A binder for this site on dihydrofolate reductase from Lactobacillaceae faced a mixed chemical problem: it had to cover aliphatic and aromatic side chains while also accommodating the lysines, arginines and polar loop backbone around them. The designs compared here were variants of a 70-residue minibinder. Every structure and every effect on binding described below was predicted by computation, not measured.

Target sequence: MVGMTKIAFVYAEDEAGWIGVNQKLPWHIAEDLKHFKQVTMGHPVIMGRKTFDSIGRPLPKRTNVVISRSSKPLDSVVLVHSVPELLGWMKQADEEEPYMVIGGAQIFRALIPYVNVLYRTVVAGDHHGDTKMPAIDLTNWTLVNKKAGSKNDSANAYWFEKWVLNEEQDGEVHQ

Starting binder sequence: NAEIERLARRLRAARDPREVERLARELVRAVKREERRAARGEAPSVFSARYSSKTLMAMIFALFLVPDGQ

Co-folded model of the target and the binder:
């Protein structure tokens, strides 16, 4: 049942797993943001309340789904209060899959059991951030695409990866 | 970059849809200009640019709002 719904994570991390830094940002910020826009185009986006508050308004031209335990209403978004509520809503929704999870770390952690696509930007090095991406066991995943950033050199390497969860070859990953 | 930070702050505060669109376009142009400067070695390393999560999210919003092909 879970294998019928495509859920993707979209994130950038350094090689030490840091995804959020108040002092350091990804290299060539426009290219990473352009990539982020390209992979999410035409798809619903899923985020935690803190991520939504940081944007301050819904991302345009798509369904915005916010997961929050708070009962405080939010205009112009789909508000759900738990992962089961999110999954129930997704069964009834008529949206273009995959559903694109954009963070933050707590939302990624809660949805790891359900994710089947990763759009992962990797930035070389350890940038000593303050928020770490939850560990994802990639044993049953296949790297299906890897593209170096357009301004890579040995000191400033970054690349864009797409990973897809294996279905049949490595056992049962349904549910 | 102080221009990017200022534009992001103004974009977050704007309520008029016309002003939101104008600021988003300005922010996209500023980000693209900074990318070109860094590529030419005319700006400090992008690692020295300290963008808050609010500024980063304003950049994301602006890119989603501004049509491609500009």
């Amino acid at each position: 049942m879970v294998g019928m719904t495509k859920i993707a994570f979209v994130y950038a991390e350094d090689e030490a797993g840091w995804i959020g830094v108040n002092q350091k940002l990804p290299w060539h910020i426009a290219e990473d943001l352009k990539h982020f826009k390209q992979v999410t185009m035409g798809h619903p986006v899923i985020m935690g309340r803190k991520t939504f508050d940081s944007i301050g308004r819904p991302l345009p031209k798509r369904t915005n789904v916010v997961i929050s335990r708070s009962s405080k209403p939010l205009d112009s978004v789909v508000l759900v209060h738990s992962v089961p509520e999110l999954l129930g809503w997704m069964k009834q929704a008529d949206e273009e899959e995959p559903y694109m999870v954009i963070g933050g770390a707590q939302i990624f952690r809660a949805l790891i059991p359900y994710v089947n696509v990763l759009y992962r930007t990797v930035v070389a090095g350890d940038h000593h951030g303050d928020t770490k991406m939850p560990a994802i066991d990639l044993t049953n995943w296949t790297l299906v695409n890897k593209k170096a950033g357009s301004k890579n050199d040995s000191a400033n390497a970054y690349w864009f990866e797409k990973w897809v969860l294996n279905e049949e070859q490595d056992g049962e990953v349904h549910q | 970059n102080a221009e990017i930070e200022r534009l992001a702050r103004r974009l977050r505060a704007a309520r008029d849809p016309r002003e939101v669109e104008r600021l988003a376009r300005e922010l996209v142009r500023a980000v693209k200009r900074e990318e070109r400067r860094a590529a030419r070695g005319e700006a400090p390393s992008v690692f020295s640019a300290r963008y808050s999560s609010k500024t980063l999210m304003a950049m994301i919003f602006a890119l989603f709002l501004v049509p491609d092909g500009q």

In the starting model, the binder's third helix lay against target Ile29, Leu33, Phe36, Ile55, Leu59 and Pro60. Backbone groups around the end of its first helix hydrogen-bonded to target Arg57, and its tail met target Lys37. Each candidate was made from, and compared with, the best design up to that point, called the reference.

The first candidate combined A49Y and V66K in the binder's loops. Ala49 had grazed target Leu25, and the backbone of Val66 had hydrogen-bonded to target Lys37. Checked in silico, the pair looked like a wash. Tyr49 only skimmed target Leu25 through His28, and Lys66 lost the hydrogen bond, while contacts appeared elsewhere with target Pro26, Ser54 and Asn156. Gains and losses may have cancelled, and the starting design remained the reference.

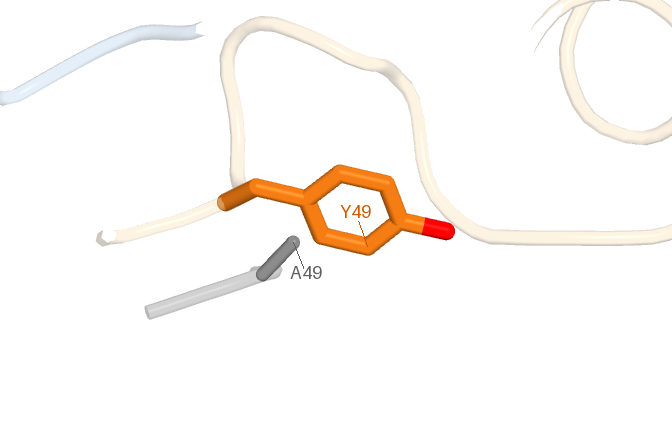
The A49Y edit, with the old side chain gray and the new one orange; target residues, blue in close-ups, were too distant to be drawn here. Throughout, dashed lines are the polar contacts of just the one model drawn; the text counts only contacts that most of the models share.

Next came F47L with A49T. Binder Phe47 had rested against target Trp27 and Asn156, while Ala49 had only its glancing contact with target Leu25. The prediction marked the pair as affinity-enhancing, and both edits were carried forward. Leu47 kept the same two partners, and Thr49 made no lasting contact. Leucine may have fitted the target's loops more easily than a rigid ring, but neither edit was tested alone.

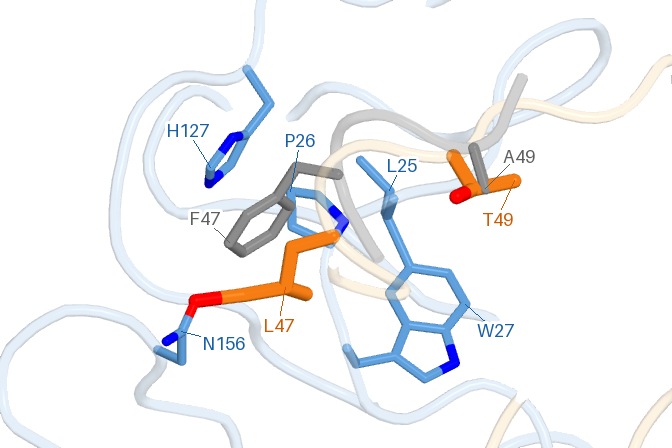
The F47L and A49T edits beside target Leu25, Pro26, Trp27, His127 and Asn156.

L56G removed a side chain from the third helix that had only brushed target Ile29. With this edit, predicted binding came out far weaker than for the reference, which was kept. The candidate could not be placed reliably on the target, so there were no new contacts to read. Glycine makes helices more flexible, and the leucine may have supported the binder's shape more than its light contact suggested.

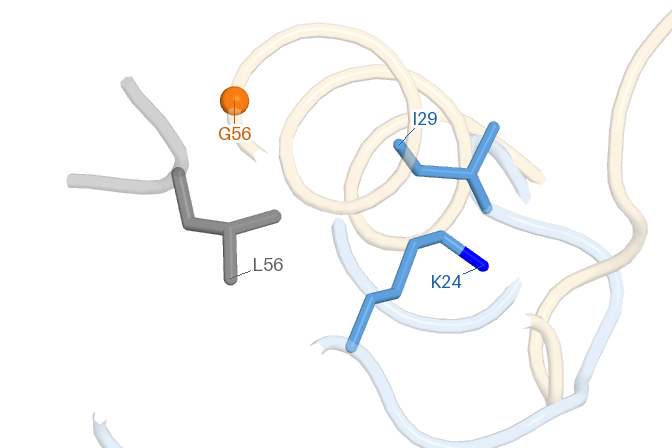
The L56G edit, laid onto the reference's pose, with target Lys24 and Ile29.

Another candidate paired L47W with D68V. Binder Leu47 had sat against target Trp27 and Asn156, and Asp68, in the tail, had lightly touched target Lys37. In the computed standing, this set underperformed the reference and was dropped. No dependable bound arrangement emerged. Tryptophan may have been too bulky, or losing a negative charge near a lysine may have cost some attraction; the two effects could not be separated.

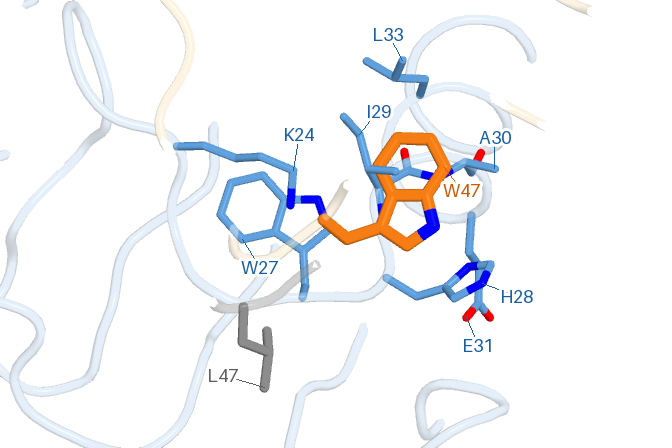
The L47W edit, laid onto the reference's pose, near target Trp27, His28, Ile29 and their neighbours.

V20R replaced a valine in the binder's second helix that had just reached target Arg57. Introducing it brought a steep decline in predicted binding, and it was set aside. The model gave no trustworthy placement. A positive charge beside a target arginine could have been repelled, or the long polar side chain could have disturbed packing between the binder's helices.

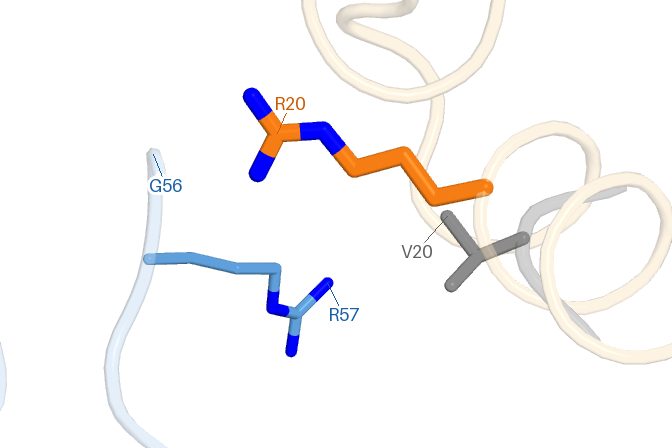
The V20R edit beside target Gly56 and Arg57.

L63F changed a third-helix leucine that had leaned on target Leu33 and hydrogen-bonded through its backbone to target Lys37. Following this edit, the target was expected to be bound better, and the candidate became the reference. Phe63 kept both interactions and also reached target Ala30 and Lys34. Elsewhere, binder Val31 met target Ala30 and binder Phe61 met target Ile55. The broader ring probably covered more of the target helix.

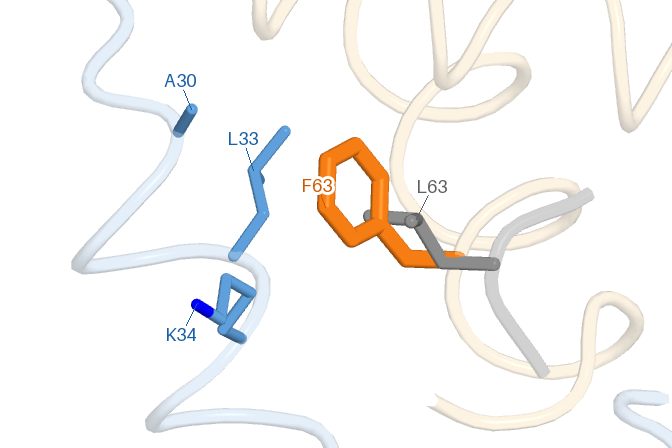
The L63F edit with target Ala30, Leu33 and Lys34.

F64S altered the neighbouring binder residue, whose ring had lain among target Phe36, Lys37, Leu59, Pro60 and Arg62. On computational inspection it looked like an upgrade, and it was adopted. Ser64 gave up most of that packing but still touched target Pro60 and formed a hydrogen bond to target Arg62. A small hydroxyl-bearing side chain may have suited this partly charged spot better, a reminder that touching more residues need not mean fitting better.

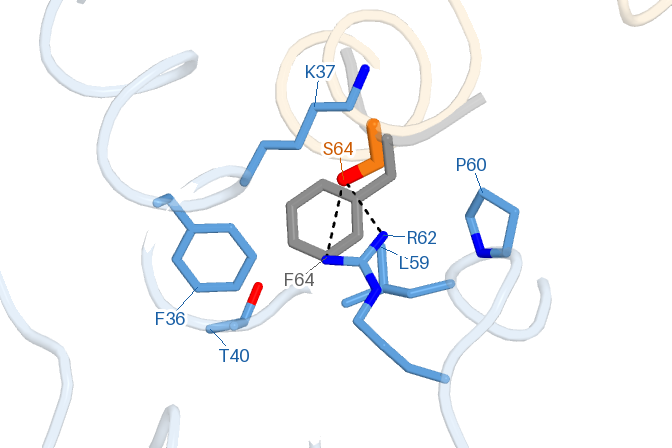
The F64S edit among target Phe36, Lys37, Thr40, Leu59, Pro60 and Arg62.

L56M exchanged a binder leucine that, in the reference of this stage, lay against target Leu25 and His28. The edit was predicted to be affinity-neutral and was not retained. Met56 touched the same residues. Methionine is also hydrophobic and comfortable in a helix, so it plausibly supplied what glycine could not.

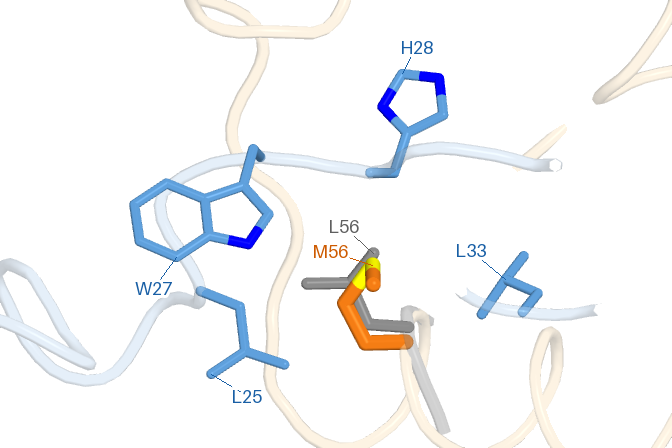
The L56M edit with target Leu25, Trp27, His28 and Leu33.

M57G stripped the third helix of a side chain that had pressed against target Ser54 and Ile55. Modelled binding came out stronger than for the reference, and the edit was carried forward. Gly57 only grazed those residues; binder Phe61 also lost its contact with target Leu59, and binder Phe63 its backbone hydrogen bond to target Lys37. These losses did not explain the gain, although relief of crowding was one possibility.

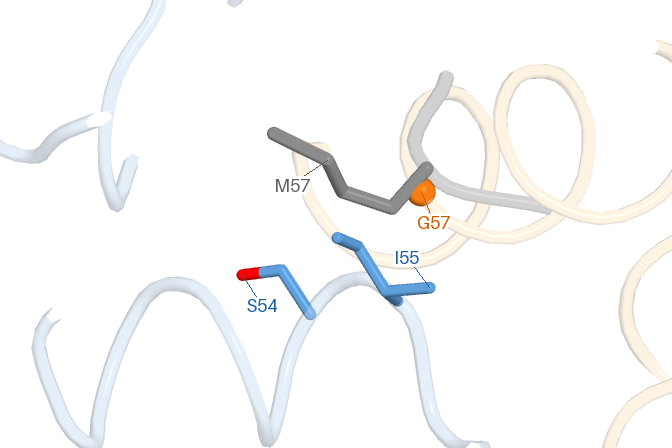
The M57G edit beside target Ser54 and Ile55.

T49M and V66Y were then tried together. Binder Thr49 had by now settled against target His28, and the Val66 backbone hydrogen-bonded to target Lys37. The set matched the reference in predicted binding, so neither edit was kept. Met49 stayed on target His28 and added a backbone-to-backbone hydrogen bond with target Trp27. Tyr66 had no steady partner, though binder Pro67 came against target Lys34 and Lys37. The candidate seemed to trade interactions of similar worth.

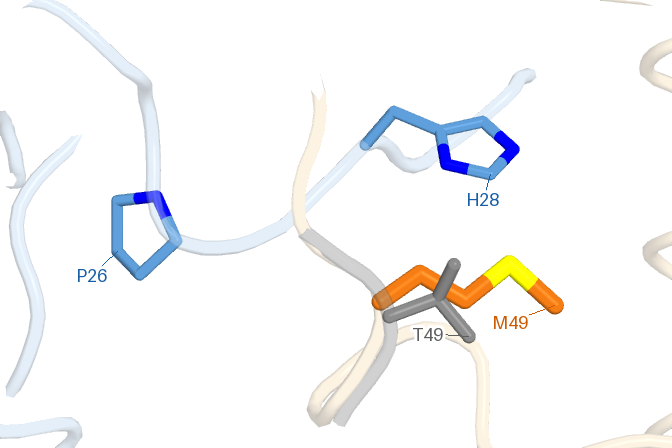
The T49M edit with target Pro26 and His28.

L56D put a carboxylate where the binder's leucine had been lightly touching target Leu25, Trp27 and His28. After this edit, the target was predicted to be bound far worse, and the reference stood. No reliable complex was obtained. Aspartate favors helices poorly and is costly to shield from water, which fitted the idea that this position needed a hydrophobic, helix-forming residue.

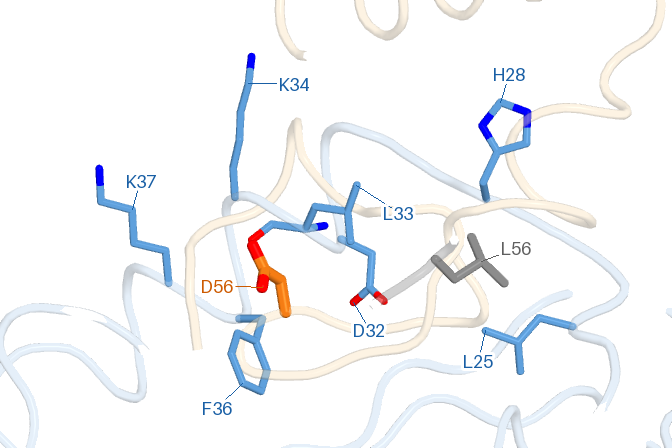
The L56D edit, laid onto the reference's pose, with target residues including Leu25, His28, Asp32 and Leu33.

E35S shortened a second-helix glutamate that had formed a salt bridge with target Lys151 and a hydrogen bond to the backbone of target Ala30. Assessed in silico, it looked like an even trade, and Glu35 stayed. Ser35 merely brushed target Ala30, while binder Phe63 regained its backbone hydrogen bond to target Lys37. That bond may have compensated, or the salt bridge may have been worth little, as is common where water competes.

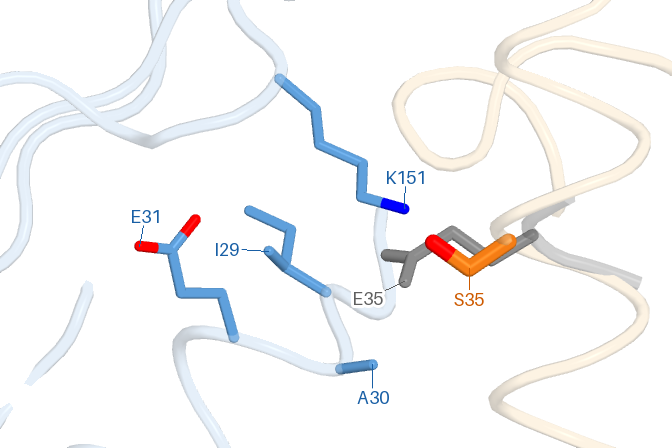
The E35S edit near target Ile29, Ala30, Glu31 and Lys151.

E35D was combined with L56M, changing both the binder glutamate that held target Ala30 and Lys151 and the leucine that skimmed target Leu25, Trp27 and His28. The calculation labelled the pair affinity-neutral, leaving the reference in place. Asp35 preserved the hydrogen bond and salt bridge, Met56 rested on target Leu25 and His28, and binder Arg50 reached target Val21. Both edits conserved side-chain character, which probably accounted for the tie.

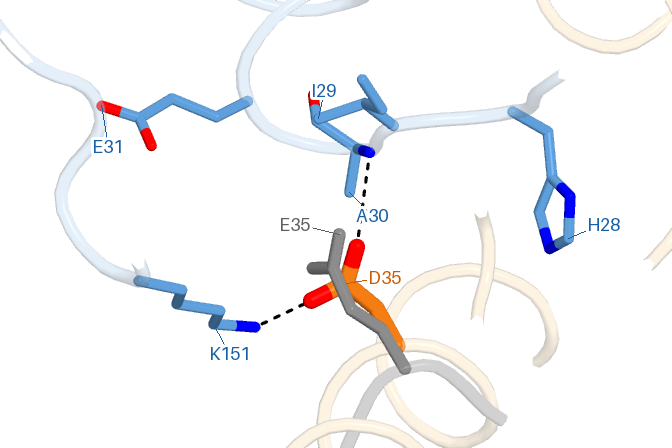
The E35D edit with target His28, Ile29, Ala30, Glu31 and Lys151.

I60Y placed an aromatic ring in the third helix, where isoleucine had contacted target Phe36. Computed binding came out about equal to that of the reference, and the edit was not taken up. Tyr60 touched target Leu33 as well as Phe36, and binder Arg50 met target Lys24. There appeared to be room for a larger side chain, but no clear reward for filling it.

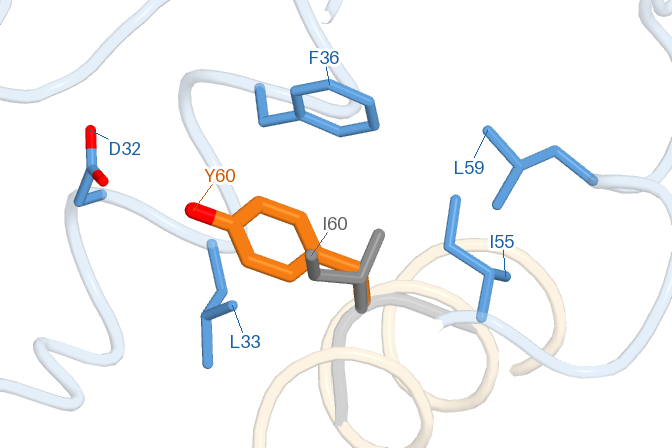
The I60Y edit among target Asp32, Leu33, Phe36, Ile55 and Leu59.

E35R came with L56V. Binder Glu35 had engaged target Lys151 and the Ala30 backbone, and binder Leu56 had grazed target Leu25, Trp27 and His28. This set fell far below the reference in the predictions and was discarded. Its position on the target remained uncertain. Arginine could have repelled target Lys151, and valine, branched close to the backbone, could have weakened the third helix; either or both may have been responsible.

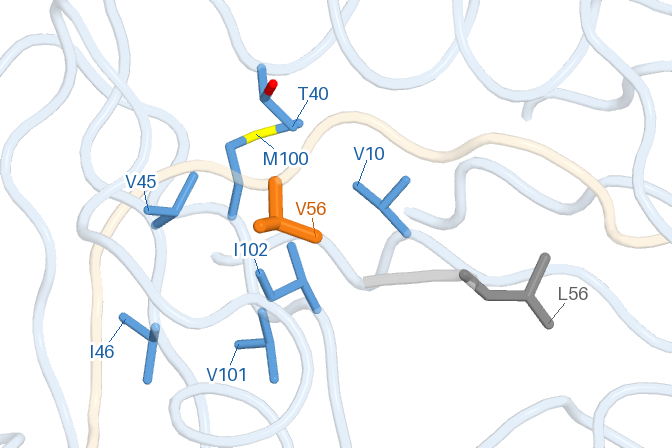
The L56V edit, laid onto the reference's pose, with target residues including Val10, Thr40, Val45 and Ile102.

V46A trimmed a binder loop residue that had both lain against target His28 and shared a backbone-to-backbone hydrogen bond with it. Introducing it gave no real shift in predicted binding, and Val46 was retained. Ala46 still touched the histidine, although the hydrogen bond was gone. Neither that bond nor valine's extra bulk seemed essential.

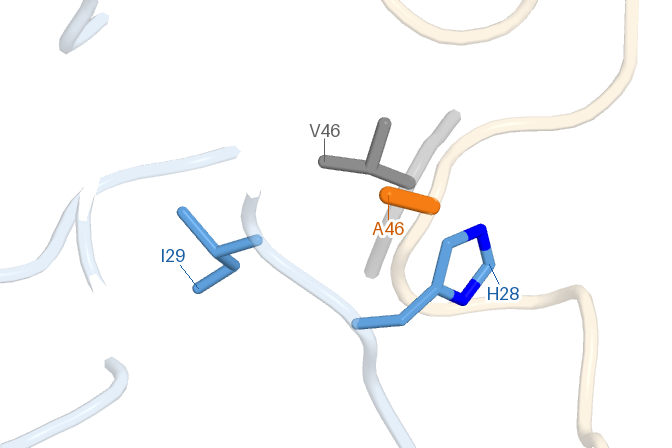
The V46A edit beside target His28 and Ile29.

R50T replaced a binder loop arginine that had rested on target Pro26 and hydrogen-bonded to the backbone of target His127. Following the edit, the target was expected to be bound about as well as by the reference, which stayed unchanged. Thr50 lost the hydrogen bond but lay against target Lys24, Leu25 and Pro26, so local packing may have made up for the shorter reach.

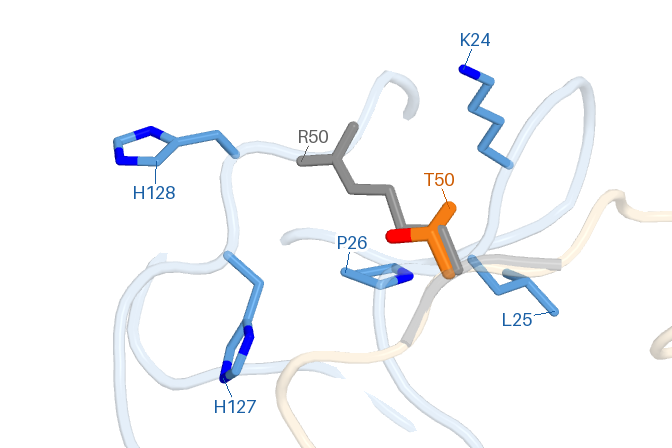
The R50T edit with target Lys24, Leu25, Pro26, His127 and His128.

The best design overall was the reference established by M57G, carrying F47L, A49T, M57G, L63F and F64S. It was predicted to bind far better than the starting design, and its interface was modelled with confidence.

Final binder sequence: NAEIERLARRLRAARDPREVERLARELVRAVKREERRAARGEAPSVLSTRYSSKTLGAMIFAFSLVPDGQ

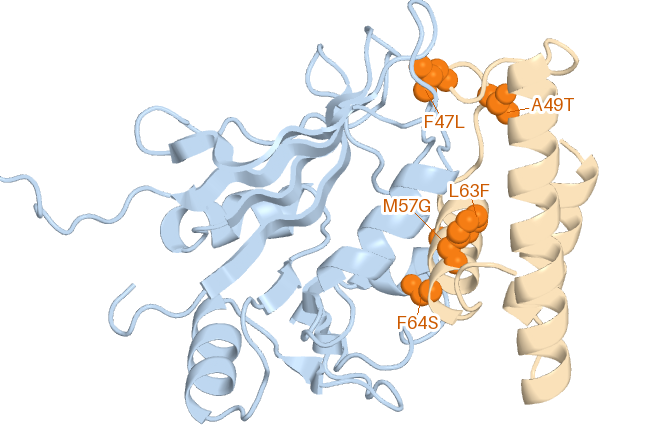
The whole final complex, with the target pale blue, the binder pale orange and the side chains that differ from the start shown as orange spheres.

The predictions favored a binder whose third helix mixed hydrophobic side chains with small ones. Binder Met59, Ile60, Phe61 and Leu65 together covered target Leu33, Phe36 and Pro60. Phenylalanine was preferred to leucine at binder position 63, against target Ala30, Leu33 and Lys34, whereas smaller residues were preferred at 57, opposite target Ser54 and Ile55, and at 64, where serine hydrogen-bonded to target Arg62. Around this helix, the backbone of binder Leu11 and Ala14 held target Arg57, and binder Val66 and Asp68 held target Lys37. The binder loop spanning positions 45 to 51 met target His28, His127 and Asn156, with Leu47 and Thr49 favored as a pair.

The predictions also favored keeping leucine or methionine at binder position 56 and valine at 20, despite their modest contacts, while tolerating serine or aspartate at 35, alanine at 46, threonine at 50 and tyrosine at 60. They argued strongly against glycine or aspartate at binder position 56 and against arginine at 20, beside target Arg57. They also disfavored L47W with D68V and, strongly, E35R with L56V, although those warnings applied only to the pairs as tried.